Engineer: The target is a ribbon-helix-helix antitoxin from an Oxalobacter toxin-antitoxin system, and the binder is a 77-residue minibinder.

Target: MTPHRDPFPHYPGTDRLTAEGRSELPDSAFGIPGKRAFPMPDAEHVRDAESRFHLASDEDKPELARRILAKAQEFGVNVQSPNVLEWANK

Starting binder: LSKAEQRLVEKLANKLAILEPDYLAKGKSKAEFVRLVKRIVNRAFRRFNLSPAAREMLRSLVRTEAKIYERALRRLQ

In silico complex, binder last:
Amino acid sequence: MTPHRDPFPHYPGTDRLTAEGRSELPDSAFGIPGKRAFPMPDAEHVRDAESRFHLASDEDKPELARRILAKAQEFGVNVQSPNVLEWANK
Amino acid sequence: LSKAEQRLVEKLANKLAILEPDYLAKGKSKAEFVRLVKRIVNRAFRRFNLSPAAREMLRSLVRTEAKIYERALRRLQ
Repeated sequence: MTPHRDPFPHYPGTDRLTAEGRSELPDSAFGIPGKRAFPMPDAEHVRDAESRFHLASDEDKPELARRILAKAQEFGVNVQSPNVLEWANK
Repeated sequence: LSKAEQRLVEKLANKLAILEPDYLAKGKSKAEFVRLVKRIVNRAFRRFNLSPAAREMLRSLVRTEAKIYERALRRLQ
């Protein structure tokens, strides 16, 4: 296995977590920890969370947006979604 | 969306987030994955009396999951 910052099980040859790998993530790896929704263990999952952002409830969006930005900084992702940027300031 | 409709959207999105990596690992095409997503969404349309807003949100889910899957396929190329 090539060294990687995400130690959790992945399907071979992909950046995708197995169900086991997802279940092993701490709650803090999720954009909505209480729902274990929007997993962000790596840069590509941050990009996925950006794409899925609009599906979250308005109640969840401010914290979700802030967590996406924090994970993006951690993993070196440039957040391009204006929707995410707007909600993070609420 | 009502609270129940929002929970349905979230439940279906979570289900697809679990199925997507499995499909990708099995070498399924974007078209095959989109068929799965549409099947799941259409079952919800048949089972529940959904508002127009909820139906549009689920159509948006189909488009979003298709985009994510296509992006993941490109990374494997």

What is the site like?

Analyst: It is largely charged, with basic Arg16, Arg22, Lys35 and Arg52 and acidic Asp15, Glu44 and Asp48, while Tyr11 and Leu55 offer nonpolar surface. Binder helices 1 and 3 cover it. All structures and binding effects here are computed, not measured. Three-letter names denote target residues unless marked as the binder's.

Engineer: The first candidate changes the binder's glutamate 20 to glutamine and isoleucine 68 to glycine. The glutamate pairs with Arg16; the isoleucine rests against Asp48, Ser51 and Arg52. What happens?

Analyst: This is predicted to impair binding severely. Position 20 only grazes Arg52, and glycine has no steady contact. Lost charge pairing and lost packing may both contribute.

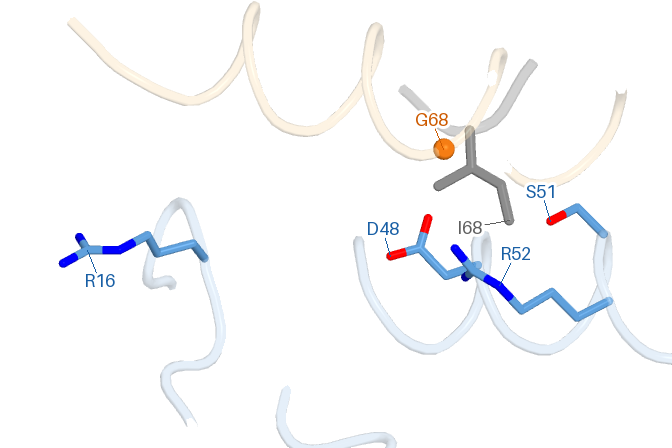
Isoleucine 68 to glycine near Arg16, Asp48, Ser51 and Arg52, with the old residue gray, the new orange and the target's blue. These views use one predicted model apiece and draw its polar contacts as dashes; the text counts only contacts that most of the models share.

Engineer: What about asparagine 14 to lysine with alanine 17 to glutamate? The asparagine hydrogen-bonds to Arg22, and the alanine brushes Arg22 and Arg52.

Analyst: The pair is expected to help, giving the best design so far. The lysine hydrogen-bonds to Lys35's backbone. The glutamate forms a salt bridge with Arg22, bonds to Phe38's backbone and lies against Pro39 and Arg52. An acid probably suits these arginines, though either replacement could be responsible.

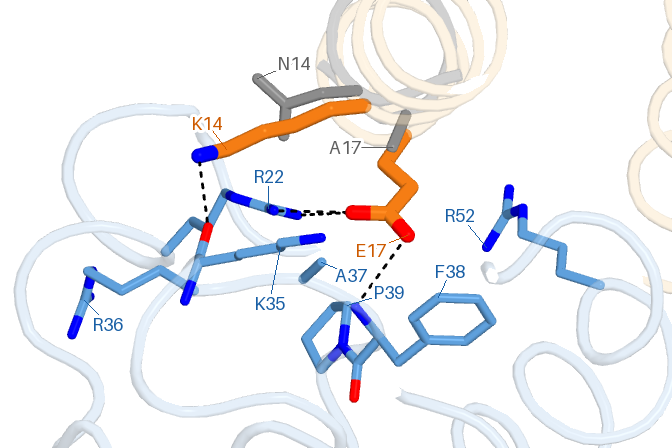
Alanine 17 to glutamate and asparagine 14 to lysine, near Arg22, Lys35, Phe38 and Arg52.

Engineer: Building on that, glutamate 10 to leucine and threonine 64 to glutamate? Position 10 pairs with Lys35 near like-charged Asp60; the threonine touches Ser51 and Arg52 and hydrogen-bonds to His54.

Analyst: They are predicted to be harmful. Leucine meets Lys35 and Ala37, and the new glutamate touches His54, but this packing apparently cannot make up for the salt bridge and hydrogen bond.

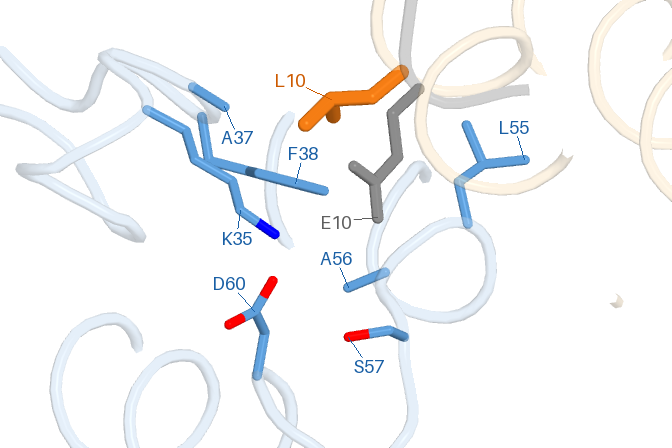
Glutamate 10 to leucine, near Lys35, Ala37 and Asp60.

Engineer: And glutamine 6 to phenylalanine with leucine 61 to proline? The glutamine hydrogen-bonds to Leu55's backbone and touches Ser57; the leucine sits against Leu55.

Analyst: That is expected to hurt badly, and no reliable complex emerges. Proline, lacking a backbone amide hydrogen, may disrupt helix 3.

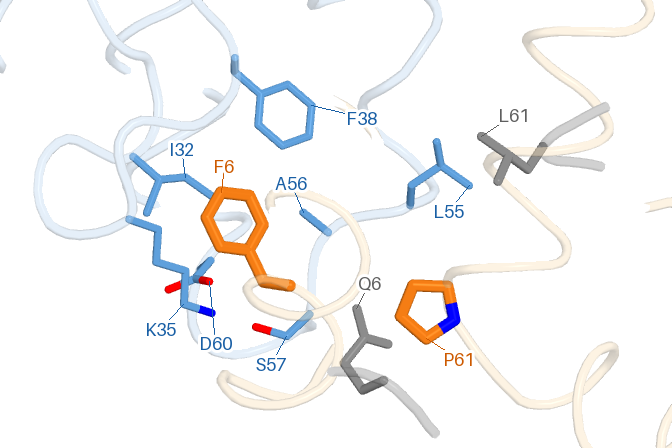
Glutamine 6 to phenylalanine and leucine 61 to proline, overlaid on the earlier pose near Leu55 and Ser57.

Engineer: Suppose glutamine 6 to phenylalanine comes instead with methionine 57 to threonine, another position touching Leu55?

Analyst: This is predicted to impair binding, though less severely. Phenylalanine touches Ser57 but cannot make the backbone hydrogen bond, and the shorter threonine scarcely reaches Leu55. Either loss could matter.

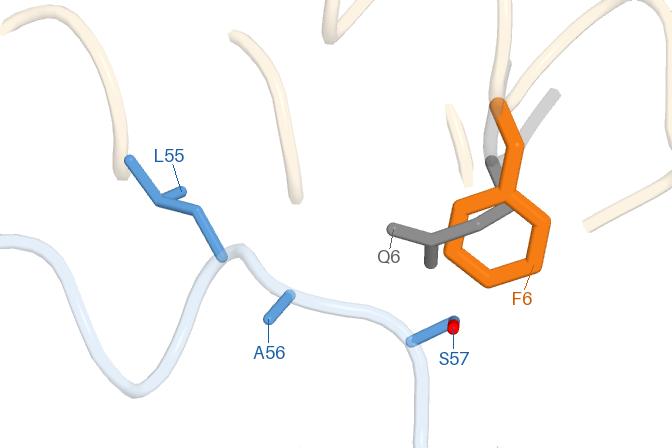
Glutamine 6 to phenylalanine, beside Leu55, Ala56 and Ser57.

Engineer: How about glutamate 17 to aspartate and arginine 71 to glutamine? The glutamate pairs with Arg22. The arginine pairs with Asp48 and hydrogen-bonds to Ser51 and Arg47's backbone.

Analyst: These replacements are expected to hurt. Aspartate pairs with Arg22 and Arg52 but loses Phe38 and Pro39, while glutamine merely brushes Ser51. The extra salt bridge probably cannot offset those losses.

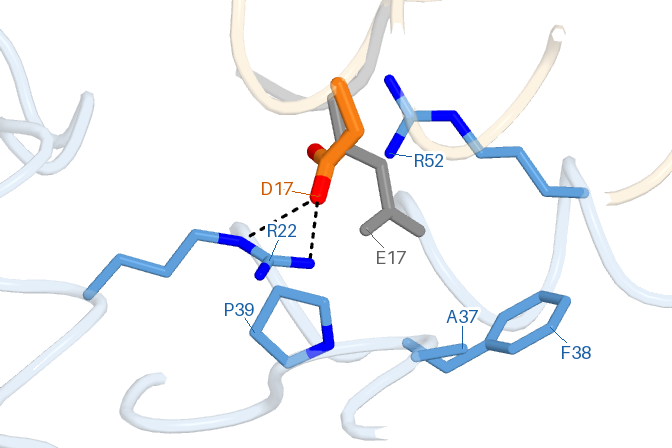
Glutamate 17 to aspartate, near Arg22, Phe38, Pro39 and Arg52.

Engineer: Take lysine 14 to tryptophan, aspartate 22 to arginine and arginine 71 to tyrosine. The originals respectively bond to Lys35's backbone, graze Tyr11 and pair with Asp48.

Analyst: Together they are predicted to be very harmful. The binder shifts: tryptophan rests on Lys35, the new arginine grazes Ala19, and tyrosine finds no steady partner. Losing polar anchors may explain the movement.

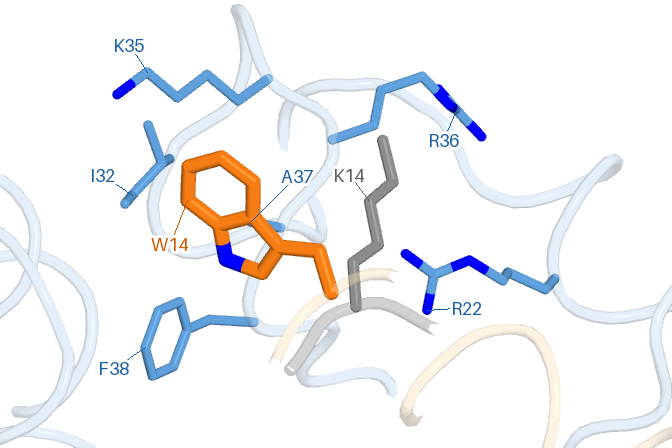
Lysine 14 to tryptophan, near Arg22, Lys35 and Arg36.

Engineer: What of glutamate 20 to lysine and arginine 75 to glutamine? The glutamate pairs with Arg16, the arginine with Asp15 and Glu44.

Analyst: The candidate is expected to hurt greatly and cannot be placed with confidence. Lysine probably repels Arg16, and neutral glutamine cannot form salt bridges.

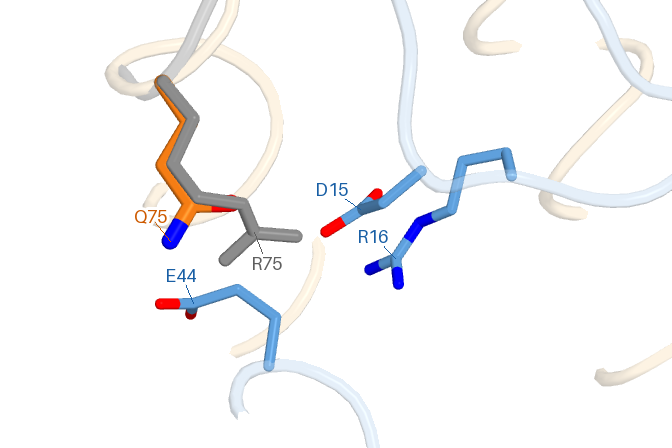
Arginine 75 to glutamine, overlaid on the earlier pose near Asp15, Arg16 and Glu44.

Engineer: And glutamine 6 to leucine with arginine 71 to methionine, where the originals bond to Leu55's backbone and Asp48?

Analyst: They are predicted to impair binding sharply, leaving the arrangement uncertain. Nonpolar side chains presumably leave those hydrogen-bonding partners unsatisfied.

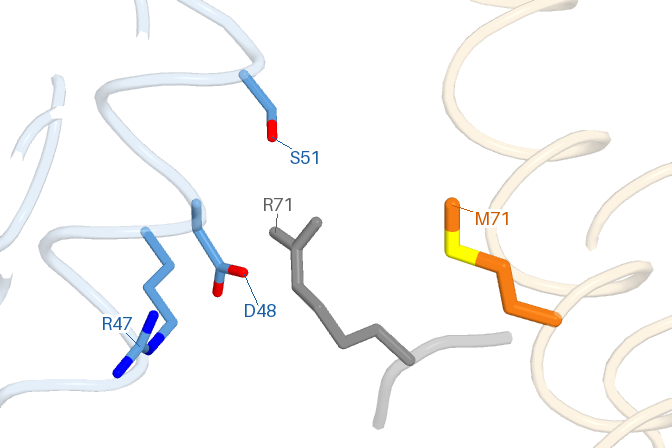
Arginine 71 to methionine, overlaid on the earlier pose near Arg47, Asp48 and Ser51.

Engineer: Consider serine 60 to proline and arginine 71 to isoleucine. The serine hydrogen-bonds to His54; the arginine holds Arg47, Asp48 and Ser51.

Analyst: This is predicted to be highly harmful, with no dependable docking. Proline may distort helix 3, and isoleucine offers Asp48 no opposite charge.

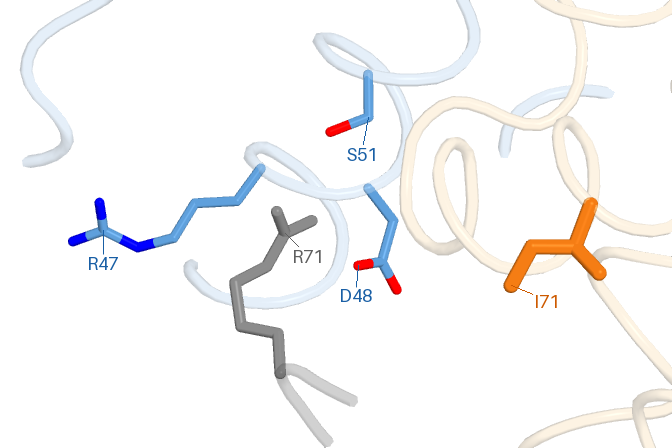
Arginine 71 to isoleucine, overlaid on the earlier pose near Arg47, Asp48 and Ser51.

Engineer: What about alanine 25 to tryptophan, threonine 64 to leucine and arginine 75 to tyrosine? Their main partners are Tyr11, His54, and the acids Asp15 and Glu44, respectively.

Analyst: The trio is expected to hurt severely, and no trustworthy complex results. Crowding at Tyr11 or lost polar bonds could be responsible.

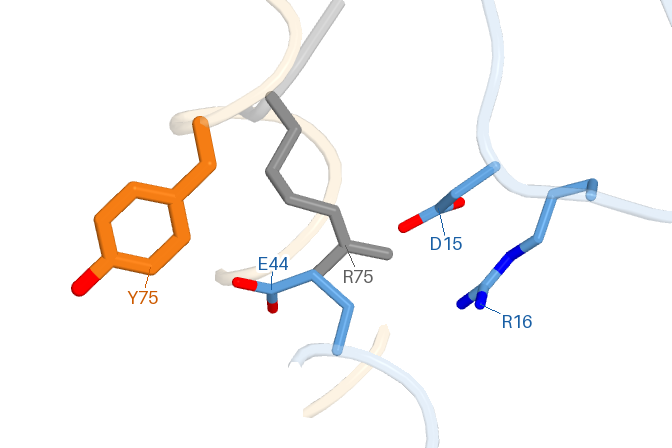
Arginine 75 to tyrosine, overlaid on the earlier pose near Asp15, Arg16 and Glu44.

Engineer: In helix 2, phenylalanine 33 to arginine and phenylalanine 45 to methionine? Neither ring steadily touches the target.

Analyst: These are predicted to improve binding, and both join the best design so far. Methionine makes no steady contact and arginine sits near like-charged Arg52, so the contacts don't explain the gain.

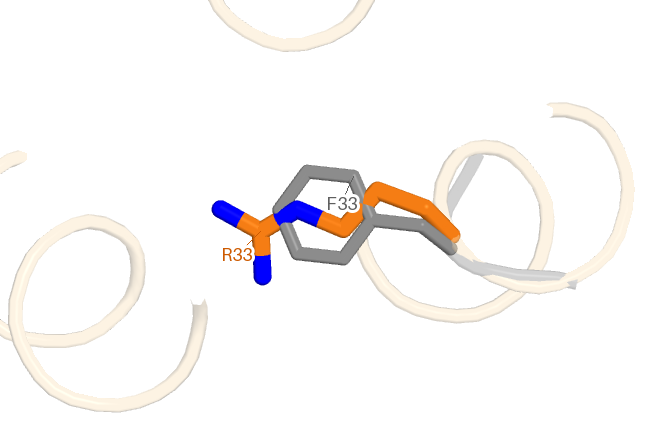
Phenylalanine 33 to arginine, with no target residue close enough to draw.

Engineer: Then glutamate 17 to tyrosine and arginine 71 to glutamate, which currently pair with Arg22 and Asp48?

Analyst: That is predicted to be very harmful, with no clear placement. Neither salt bridge could survive, and an acid at 71 would likely repel Asp48.

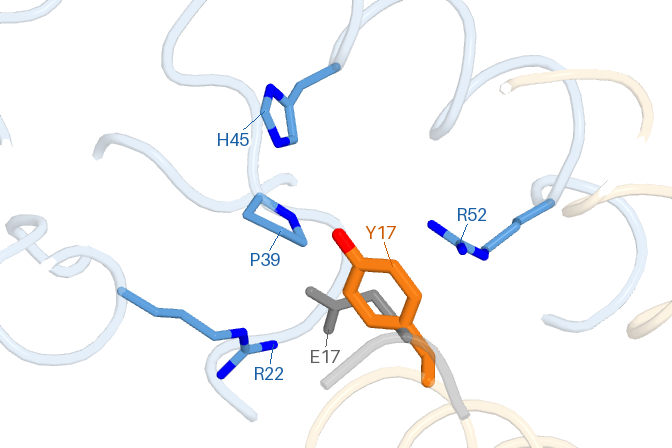
Glutamate 17 to tyrosine, overlaid on the earlier pose near Arg22, Pro39 and Arg52.

Engineer: How do glutamate 20 to leucine and isoleucine 68 to threonine fare? The glutamate pairs with Arg16; the isoleucine covers Asp48, Ser51 and Arg52.

Analyst: They are predicted to impair binding greatly, and the complex is unresolved. Leucine lacks the charge, and the smaller, polar threonine probably fills the space poorly.

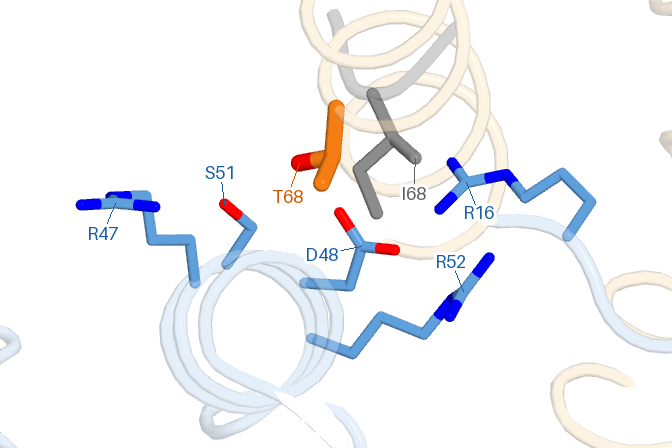
Isoleucine 68 to threonine, overlaid on the earlier pose near Asp48, Ser51 and Arg52.

Engineer: And glutamine 6 to methionine with isoleucine 18 to valine? The glutamine bonds to Leu55's backbone; the isoleucine leans on Arg22.

Analyst: The pair is predicted to be harmless, but brings no clear gain and isn't kept. Valine still touches Arg22, methionine lies against Ala56 and Ser57, and binder Glu10 gains a hydrogen bond to Ser57's backbone, perhaps offsetting the one lost.

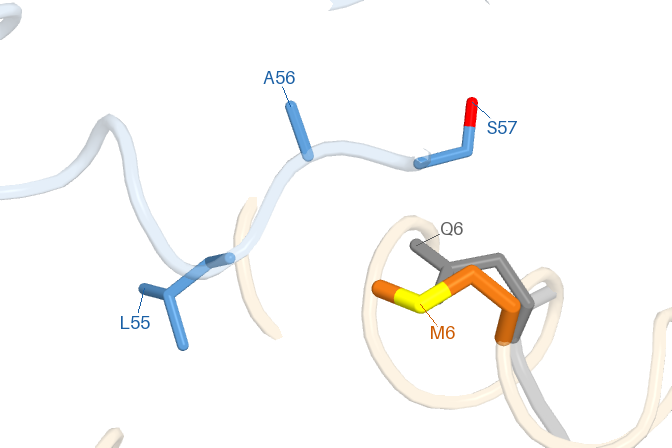
Glutamine 6 to methionine, beside Leu55, Ala56 and Ser57.

Engineer: What about leucine 1 to methionine, lysine 11 to glutamate and leucine 76 to alanine? Only position 76 has a steady contact, with Thr14.

Analyst: These are predicted to be helpful, and all enter the best design so far. None of the new residues steadily touches the target, so the contacts leave this unexplained.

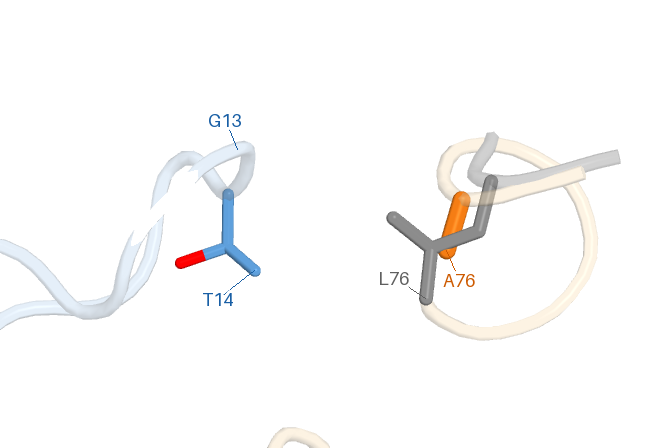
Leucine 76 to alanine, near Gly13 and Thr14.

Engineer: Now glutamate 17 to phenylalanine, glutamate 65 to glycine and arginine 75 to glutamate? The glutamates pair with Arg22 and Arg52, the arginine with Asp15 and Glu44.

Analyst: This candidate is expected to hurt badly and has no reliable docking. It removes the charges behind those salt bridges, and the new acid probably repels Asp15 and Glu44.

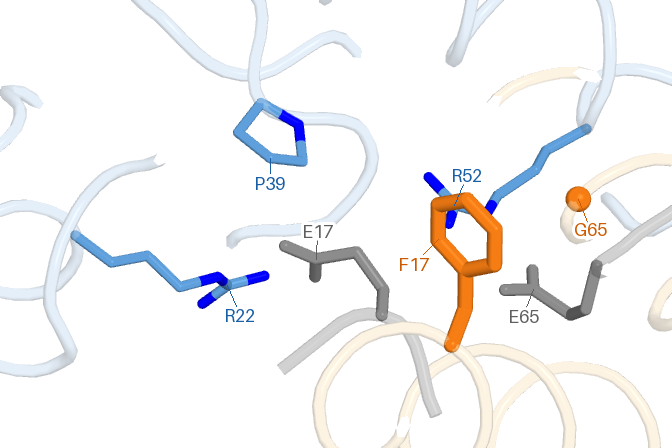
Glutamate 17 to phenylalanine and glutamate 65 to glycine, overlaid on the earlier pose near Arg22, Pro39 and Arg52.

Engineer: And glutamine 6 to tryptophan, valine 9 to tyrosine and glutamate 65 to tyrosine? The glutamine bonds to Leu55, which the valine brushes, and the glutamate pairs with Arg52.

Analyst: They are predicted to impair binding severely, with no convincing placement. Large rings may crowd Leu55, and tyrosine cannot balance Arg52's charge.

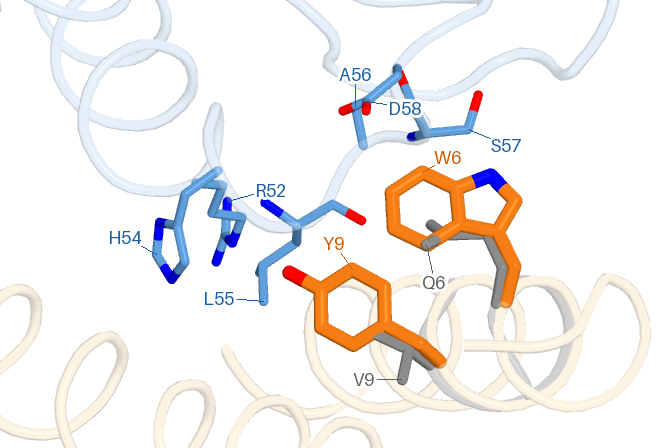
Glutamine 6 to tryptophan and valine 9 to tyrosine, overlaid on the earlier pose near His54, Leu55 and Ser57.

Engineer: Which design comes out best?

Analyst: The binder carrying its new Met1, Glu11, Lys14, Glu17, Arg33, Met45 and Ala76. It is predicted to bind far better than the start, with a confidently modelled interface.

Final binder: MSKAEQRLVEELAKKLEILEPDYLAKGKSKAERVRLVKRIVNRAMRRFNLSPAAREMLRSLVRTEAKIYERALRRAQ

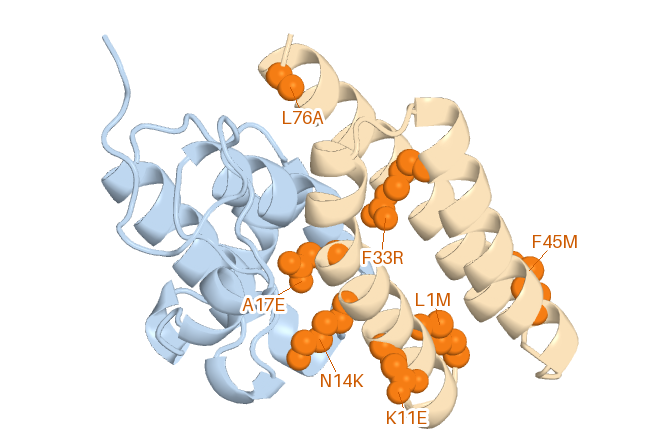
The final complex, target pale blue and binder pale orange, with side chains that differ from the start as orange spheres.

Engineer: What does this target want from a binder?

Analyst: The predictions favor matched charges: binder glutamates at 10, 17, 20 and 65 facing Lys35, Arg22, Arg16 and Arg52 respectively, an arginine at 71 for Asp48, and another at 75 for Asp15 and Glu44. They favor hydrogen-bonding side chains at 6 and 14 for the target's backbone, and at 60 and 64 for His54, although methionine at 6 appears tolerable. Nonpolar packing comes from binder Met57 and Leu61 on the target's Leu55, binder Ile68 on its Arg52, and binder Pro21 and Ala25 on its Tyr11.

Because replacements come in groups, each position's importance is an inference. Still, the predictions argue against removing or reversing those charges, putting proline or glycine in helix 3, and swapping polar contacts for bulky aromatics.